Antibody Fv variants against a Pseudomonas Imm50 family immunity protein

The target was an Imm50 family immunity protein from Pseudomonas: MSVVRFMNPQALTAMYDEIPSFVGAEVLEVVFKQDGPSIFVRFMTKEKPLKKPSRWPSVYDVVHVQISFGAVEVLSFSKWGRGNIVLETSGFLLDGREGLRLNFENQCRLEFSYDWARVESINYGLIGEP

The starting Fv, numbered sequentially along each chain: VH: QVQLVQSGAEVKKPGSSVKVSCKASGYSNNKDTIHWVRQAPGQGLEWMGEILIFIDFTDYNQRFKGRVTITADESTSTAYMELSSLRSEDTAVYYCARQIPPPYGFMVIWGQGTLVTVSS VL: DIVMTQTPLSLSVTPGQPASISCRSSQSLVRKNVITSLHWYLQKPGQSPQLLIYEVSKRFSGVPDRFSGSGSGTDFTLKISRVEAEDVGVYYCMQGTYNPYTFGQGTKLEIK

Predicted structure:
């Protein structure tokens, strides 16, 4: 998500050194909440951090990153399906607000404007677990 | 509004350890980062490290590597900083500070400070 | 480590007059796709630091508009358009872009 300006970027840069692009990651869920309104996006990446939390096991398969966007306006959301692998992330401005466009290999597209973005969680995962 | 209340002043001998607590009162969000910053008498501010409670991640100023341990207990809304192998140069006021998310800035809410005096 | 250098280290100002504090980083605080984490704090006598300006130029809630921040790259400035008696204390710039986060040495502001 190199084009998103996070409020708490150190949540990612402390572990990864730079904000990851998440190109090639899979989006496992998108949650739309009326409160805000907000969008929560959970990415699953095989890119392992340079520094991991000490309580993580030495062997793990993936990393789950949940990101929230606040005060959103959804502009488009189409063709959500299985295998929503991130192909490209693009930032833009719309009426002075930050916007984000996610394009996926399966031609899924999610596009919205937002006021803020935040890293909500980062956890390890094992292939085959929810 | 969240307030940070720190443990009381301590007098320590060289070579010992000190553990300072920082309790959040009121509603707190474990998604916030807790920082530890110290200030020697008559001197400026020095960042020691941070804990990102929500991802169970700590990061330290390399200057203190091996001597500082930052932890948190979510059930009591309390963060801790432990400094070992104390020297007289560690005499300082130790602050905890909370970084909170939008629309707020960096290290917005500060504890009252804890004076640690290291003397023989 | 990024060294944050403040100038001047002390100021004595007549009430109602402007003040300006410079903060220079030893390397650029611009980081790809990261908001520049340059902040200004005031520590009043006997108190904990308090946030004035965050992200270079954004005033924290309740901070009077006589305080303004500006700059980019390595050069940053805090301005007080009209100094008041309540502005007495030590001003620190601080960068939160790169670990370890570092503060300037502080600038002591006094009233003449």
């Amino acid at each position: 998500m190199s084009v998103v300006r996070f409020m708490n970027p150190q949540a990612l840069t402390a572990m990864y050194d730079e904000i990851p692009s998440f190109v090639g990651a899979e989006v496992l869920e998108v949650v739309f909440k009326q409160d805000g309104p907000s969008i929560f996006v959970r990415f699953m990446t095989k890119e392992k951090p340079l520094k991991k939390p000490s309580r993580w096991p030495s062997v793990y398969d993936v990393v789950h990153v949940q990101i929230s966007f606040g005060a959103v306006e959804v502009l488009s959301f189409s063709k959500w399906g299985r295998g929503n692998i991130v192909l490209e992330t693009s930032g833009f401005l719309l009426d002075g607000r930050e916007g984000l466009r996610l394009n996926f290999e399966n031609q899924c597209r999610l596009e919205f404007s937002y006021d803020w973005a935040r890293v909500e969680s980062i956890n390890y995962g094992l292939i085959g677990e929810p | 509004q969240v307030q940070l209340v720190q443990s009381g002043a301590e007098v320590k001998k060289p070579g010992s350890s000190v553990k300072v607590s920082c309790k959040a009162s009121g509603y707190s969000n474990n998604k916030d980062t807790i920082h530890w910053v110290r200030q020697a008498p008559g001197q400026g501010l020095e960042w020691m490290g941070e804990i990102l409670i929500f991802i169970d991640f700590t990061d330290y100023n390399q200057r203190f590597k091996g001597r500082v341990t930052i932890t948190a207990d979510e059930s009591t809304s309390t963060a801790y900083m432990e400094l070992s192998s104390l020297r007289s140069e560690d005499t300082a006021v130790y602050y905890c500070a909370r970084q909170i998310p939008p629309p707020y800035g960096f290290m917005v809410i500060w504890g009252q400070g804890t004076l640690v005096t290291v003397s023989s | 480590d990024i060294v944050m250098t403040q100038t001047p280290l002390s100021l004595s100002v007549t009430p109602g007059q402007p003040a300006s504090i410079s903060c220079r980083s030893s390397q650029s605080l611009v980081r790809k796709n990261v908001i520049t984490s340059l902040h200004w704090y005031l520590q009043k006598p006997g108190q904990s630091p308090q946030l004035l300006i965050y992200e270079v130029s954004k005033r924290f809630s309740g901070v009077p508009d006589r305080f303004s921040g500006s700059g980019s790259g390595t050069d940053f400035t805090l301005k007080i358009s009209r100094v008041e008696a309540e502005d007495v204390g030590v001003y620190y710039c601080m960068q939160g872009t790169y670990n370890p986060y570092t503060f300037g040495q502080g600038t002591k502001l006094e009233i003449k």

Every structure and ranking here came from computational prediction, not from a lab measurement.

1. The first variant combined heavy-chain F54→K with light-chain N33→W. F54, in CDR-H2, lay against the target strand at V119, E120 and S121, while N33, in CDR-L1, touched target S2 and hydrogen-bonded to its backbone. The pair ranked lower than the starting design, which was kept. No reliable binding pose emerged. Trading a flat ring for a flexible, charged side chain may have cost packing, but the bulky tryptophan could also have been responsible.

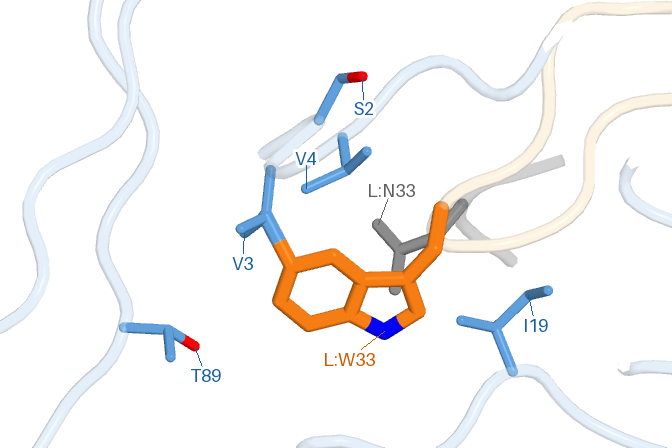
Light-chain N33→W near target S2, V3 and V4, with the old side chain in gray, the new one in orange and target residues in blue. Here and below, any dashes link polar atoms that lie close in one sampled model; a bond that most other predictions lack is treated as absent in the text.

2. Heavy-chain D59→V and Q99→L replaced two polar residues: D59 formed a salt bridge with target K51, and Q99 hydrogen-bonded to target Q10. The ranking hardly moved, and neither mutation was kept. V59 only grazed target A14, and L99 had no consistent partner. Those polar contacts may have been worth little once the cost of shedding water was paid.

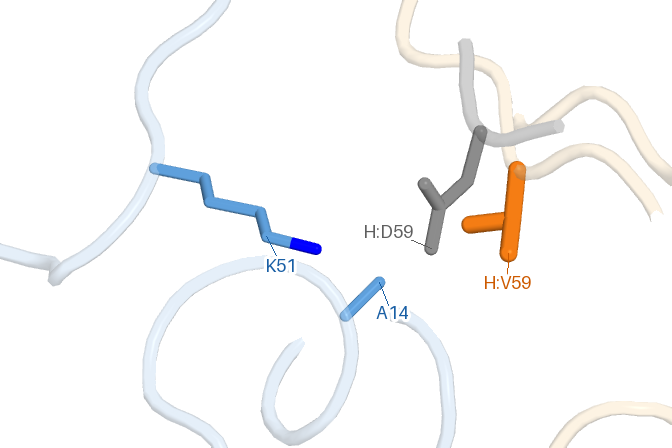
Heavy-chain D59→V beside target A14 and K51.

3. Light-chain N33→Q lengthened the amide that hydrogen-bonded to the backbone of target S2. The modelled interaction was essentially unchanged, so N33 stayed. Glutamine still rested against S2 but lacked the hydrogen bond, suggesting that this bond contributed little.

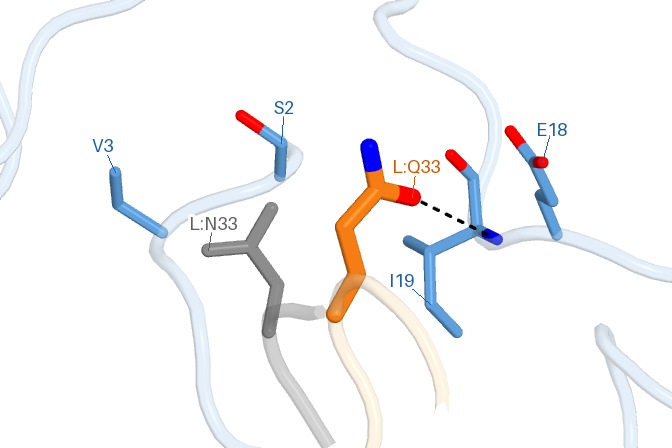
Light-chain N33→Q with target S2, V3, E18 and I19.

4. Heavy-chain P101→E changed a CDR-H3 proline that sat against target R118. This variant ranked higher and became the best design so far. E101 made contact with target M7 and N8. A negative charge probably suited the neighborhood of the arginine, although no salt bridge appeared, and removing proline may also have let the loop settle differently.

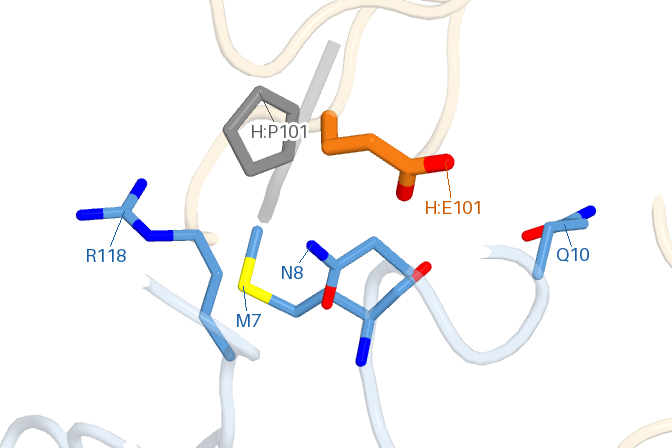
Heavy-chain P101→E among target M7, N8, Q10 and R118.

5. With E101 in place, heavy-chain F54→I replaced the ring that now spanned target A11, V119, E120 and S121. The modelled interaction got weaker, and F54 was retained. Isoleucine reached only A11 and V119. Heavy-chain K31 also lost its packing against target E120, as did heavy-chain L52 against A11. A shorter, branched side chain apparently could not cover the strand as the ring had.

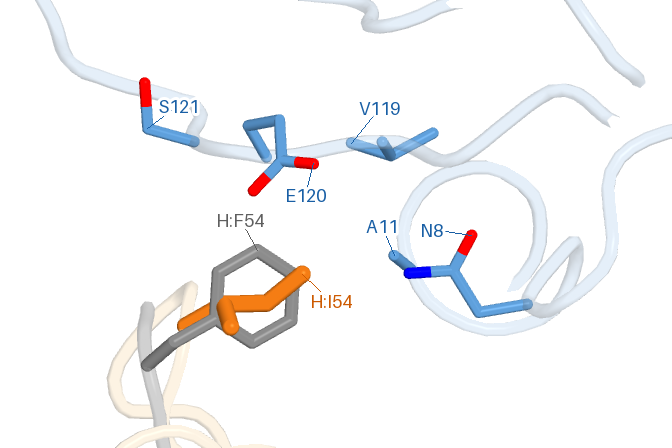
Heavy-chain F54→I facing target A11, V119, E120 and S121.

6. Heavy-chain F54→M put a flexible hydrophobic side chain in place of the same ring over target A11 and V119 to S121. It ranked far lower than the best design so far and was dropped. The complex could not be placed with confidence. Taken with the isoleucine result, this suggested that the site needed an aromatic shape as well as hydrophobicity.

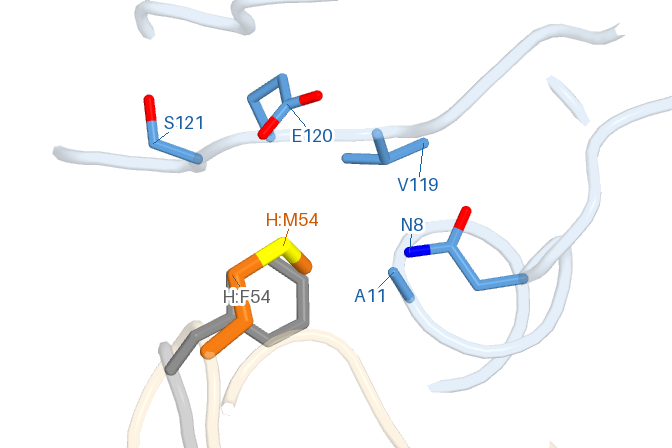
Heavy-chain F54→M with target A11 and V119 to S121.

7. Heavy-chain F57→Y was paired with heavy-chain P102→G. F57 nestled among target A14, M15, K51, K52 and P53, whereas P102 just brushed target M7. The modelled interaction became much weaker, and both mutations were discarded. There was no trustworthy pose to inspect. A hydroxyl might have been hard to bury at position 57, or glycine might have loosened CDR-H3, but the two effects could not be separated.

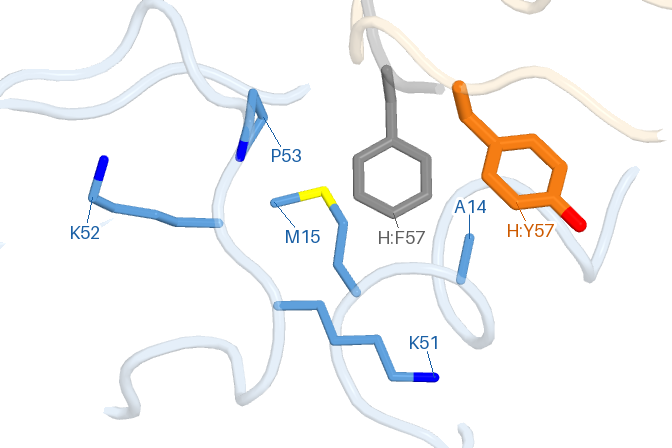
Heavy-chain F57→Y amid target A14, M15, K51, K52 and P53.

8. Heavy-chain E101→D shortened the acidic residue that touched target M7 and N8. It ranked about level with the best design so far, so E101 remained. Aspartate exchanged those contacts for a salt bridge with target R118. Since the two acids did similarly well through different contacts, their shared charge, or simply the absence of proline, probably mattered more than length.

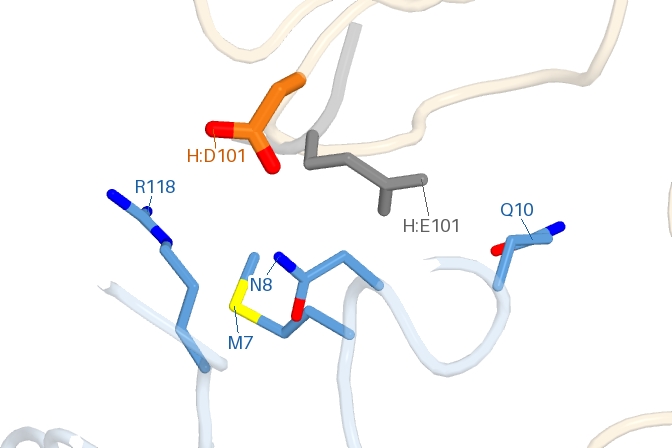
Heavy-chain E101→D near target M7, N8, Q10 and R118.

9. Heavy-chain I55→W and E101→T altered the residue touching target I122 and the one touching target M7 and N8, respectively. The variant ranked much lower and was set aside. Its pose was too uncertain to assign contacts. Tryptophan may have crowded the target strand, and threonine removed a possibly useful charge; either could have accounted for the drop.

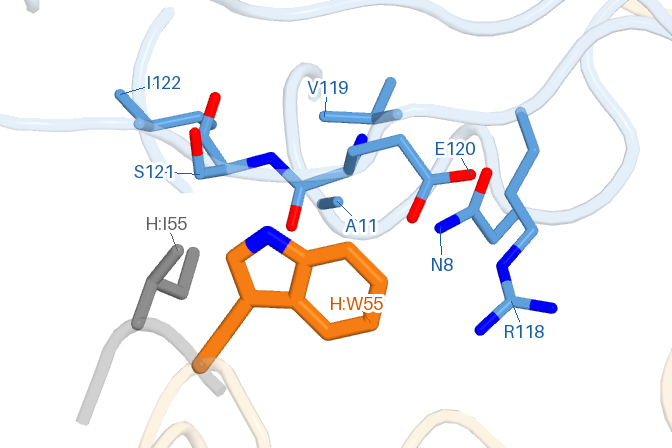
Heavy-chain I55→W alongside target A11 and R118 to I122.

10. Heavy-chain P102→R replaced the CDR-H3 proline that made only glancing contact with target M7. The modelled interaction got much stronger, making this the best design so far. Arginine also did no more than skim M7, so its direct contacts did not explain the gain. A change in the loop's shape or flexibility was one possibility.

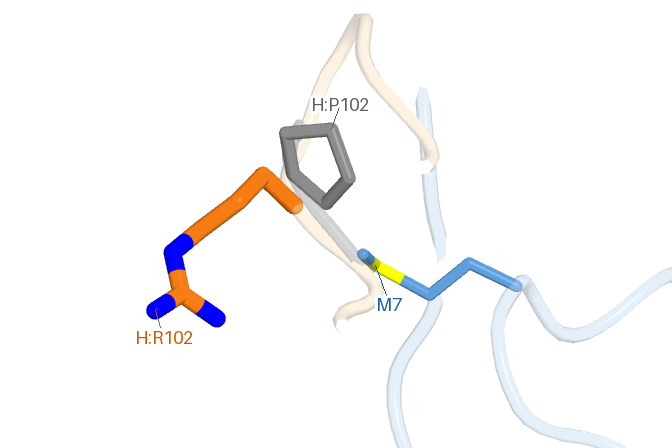
Heavy-chain P102→R next to target M7.

11. On the design carrying E101 and R102, heavy-chain Y104→N removed a ring that lay against target D115 and W116 and hydrogen-bonded to D115. The result ranked lower, and tyrosine stayed. Asparagine found no lasting contact. Packing was also lost between heavy-chain I55 and target A11, light-chain R31 and target T13, and light-chain V34 and target I19. Tyrosine's reach may therefore have helped seat the whole Fv.

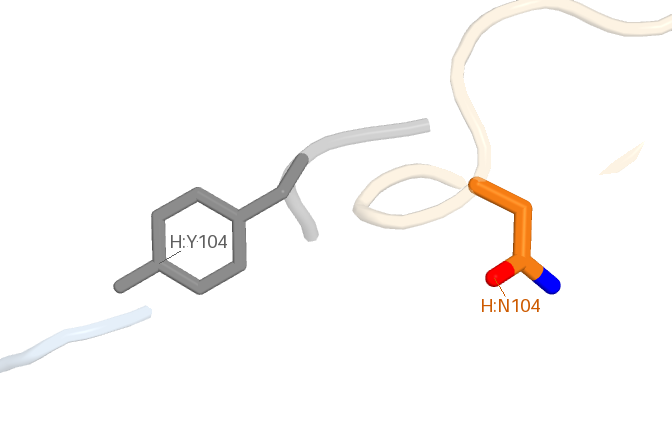
Heavy-chain Y104→N, with the earlier binder overlaid on the new pose and no target residue near enough to draw.

12. Heavy-chain I55→T came with heavy-chain R102→I. I55 touched target A11 and I122, and R102 lightly met target M7. This weakened the modelled interaction, and neither mutation was carried forward. T55 kept I122 but lost A11, I102 remained marginal at M7, and light-chain V34 lost target I19. New hydrogen bonds from heavy-chain T33 and E101 to target Q10 did not compensate. The cause could have been reduced hydrophobic contact at 55, the missing arginine, or both.

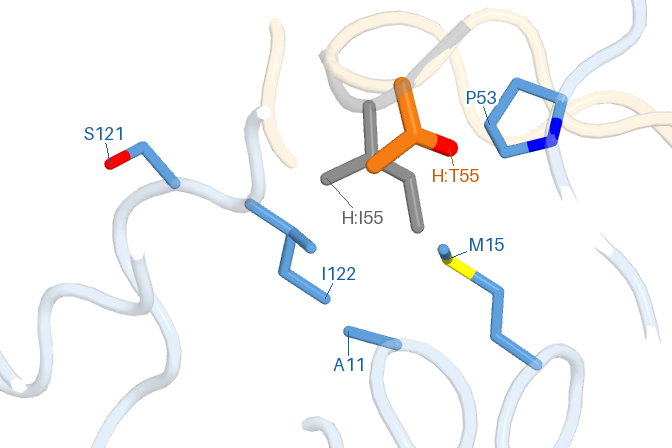
Heavy-chain I55→T with target A11, M15, P53, S121 and I122.

13. Light-chain N99→S changed a CDR-L3 residue with no persistent target contact. The ranking stayed about the same, and N99 was left in place. Serine did not engage the target either, consistent with a mild polar swap away from the contact surface.

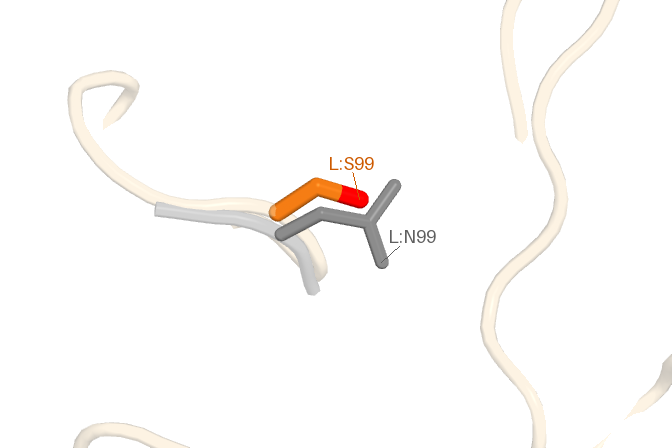
Light-chain N99→S, with no target residue close enough to show.

14. Heavy-chain N29→F was combined with light-chain I35→D. N29, in CDR-H1, had no regular target partner, while I35, in CDR-L1, leaned on target R5. The pair ranked higher and became the best design so far. D35 kept the contact with R5 and added a salt bridge, whereas F29 stayed off the target. Packing of heavy-chain K31 against target E120 and light-chain V34 against target I19 was lost. The new charge pair was the likelier explanation for the gain, though neither mutation was tested alone.

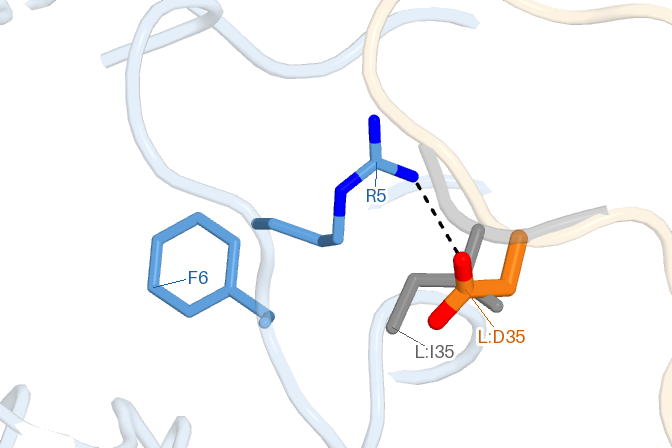
Light-chain I35→D beside target R5 and F6.

15. Heavy-chain G105→Y and M107→A changed two CDR-H3 residues, neither in sustained contact with the target. The modelled interaction weakened, so both were left out. The new residues made no stable contacts either, but their heavy-chain neighbors changed: P103 lost target W116, and Y104 lost its packing and hydrogen bond with target D115. Meanwhile, heavy-chain E101 gained a salt bridge to target R118, and R102 made firmer contact with target M7. The mutations probably reshaped the loop at the expense of P103 and Y104.

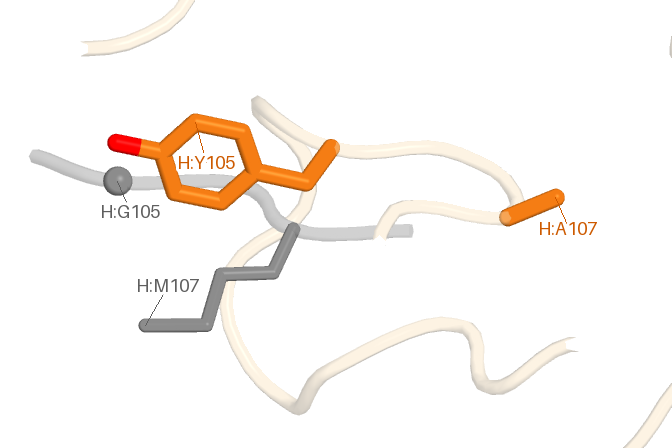
Heavy-chain G105→Y and M107→A, with the earlier binder overlaid on the new pose and no target residue within drawing range.

16. Heavy-chain K31→E and light-chain D35→R reversed two charges. K31 formed a salt bridge with target E120 while lying near the like-charged target R118, and D35 was paired with target R5. This variant ranked far lower and was not kept. Both salt bridges disappeared: E31 scarcely reached R118, while R35 touched target M7 and hydrogen-bonded to the backbone of target F6 and M7. Heavy-chain Y104 also lost its hold on target D115. Broken charge complementarity was the likely cause, with each mutation's share unknown.

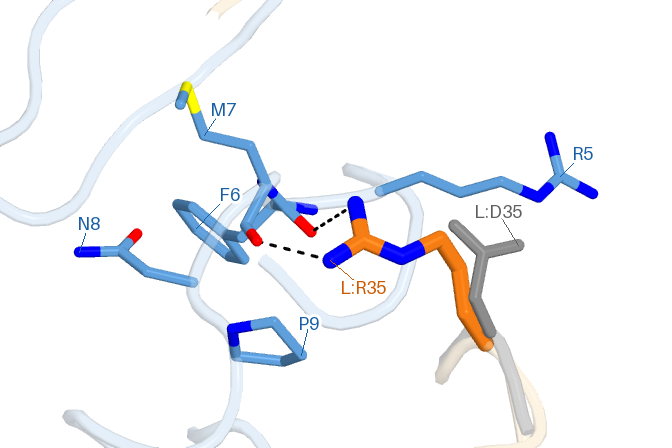
Light-chain D35→R along target R5, F6, M7, N8 and P9.

The best design overall was variant 14, which carried heavy-chain N29→F, P101→E and P102→R plus light-chain I35→D. It ranked far higher than the start, and its interface was predicted with confidence.

Its sequence: VH: QVQLVQSGAEVKKPGSSVKVSCKASGYSFNKDTIHWVRQAPGQGLEWMGEILIFIDFTDYNQRFKGRVTITADESTSTAYMELSSLRSEDTAVYYCARQIERPYGFMVIWGQGTLVTVSS VL: DIVMTQTPLSLSVTPGQPASISCRSSQSLVRKNVDTSLHWYLQKPGQSPQLLIYEVSKRFSGVPDRFSGSGSGTDFTLKISRVEAEDVGVYYCMQGTYNPYTFGQGTKLEIK

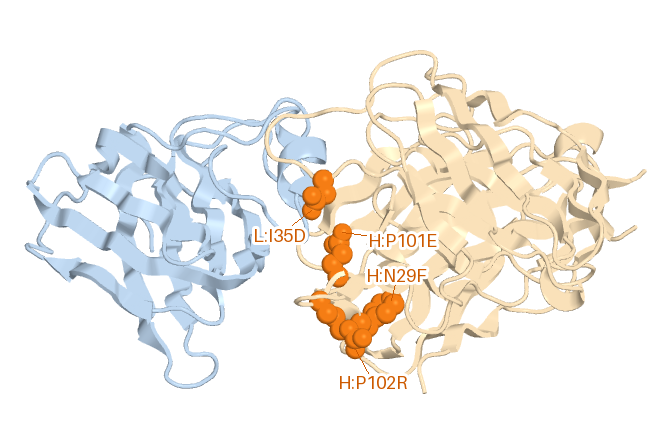
The final complex, with the target in pale blue, the binder in pale orange and side chains that differ from the start as orange spheres.

Against this target, the predictions favored a hydrophobic heavy-chain CDR-H2. That meant an aromatic F54 over target A11, V119 and E120, where both isoleucine and methionine ranked lower. Heavy-chain I55 against target A11 and I122, and F57 among target A14, M15 and K51 to P53, completed the patch, although both were only changed in pairs.

In heavy-chain CDR-H3, they favored an acid at 101 near target M7, N8 and R118, arginine over proline at 102 for reasons the contacts left open, and tyrosine at 104 against target D115 and W116. The preferred design also matched charges, with light-chain D35 at target R5 and heavy-chain K31 at target E120. Salt bridges from heavy-chain D56 to target R55 and light-chain R31 to target D17 were present but never tested.

Heavy-chain 59 and 99 tolerated a joint hydrophobic swap, and light-chain 33 and 99 each tolerated a mild polar one. The predictions argued against removing the rings at heavy-chain 54 or 104, reversing the charges at heavy-chain 31 and light-chain 35 together, and treating heavy-chain G105 and M107 as free to change merely because they lay off the target.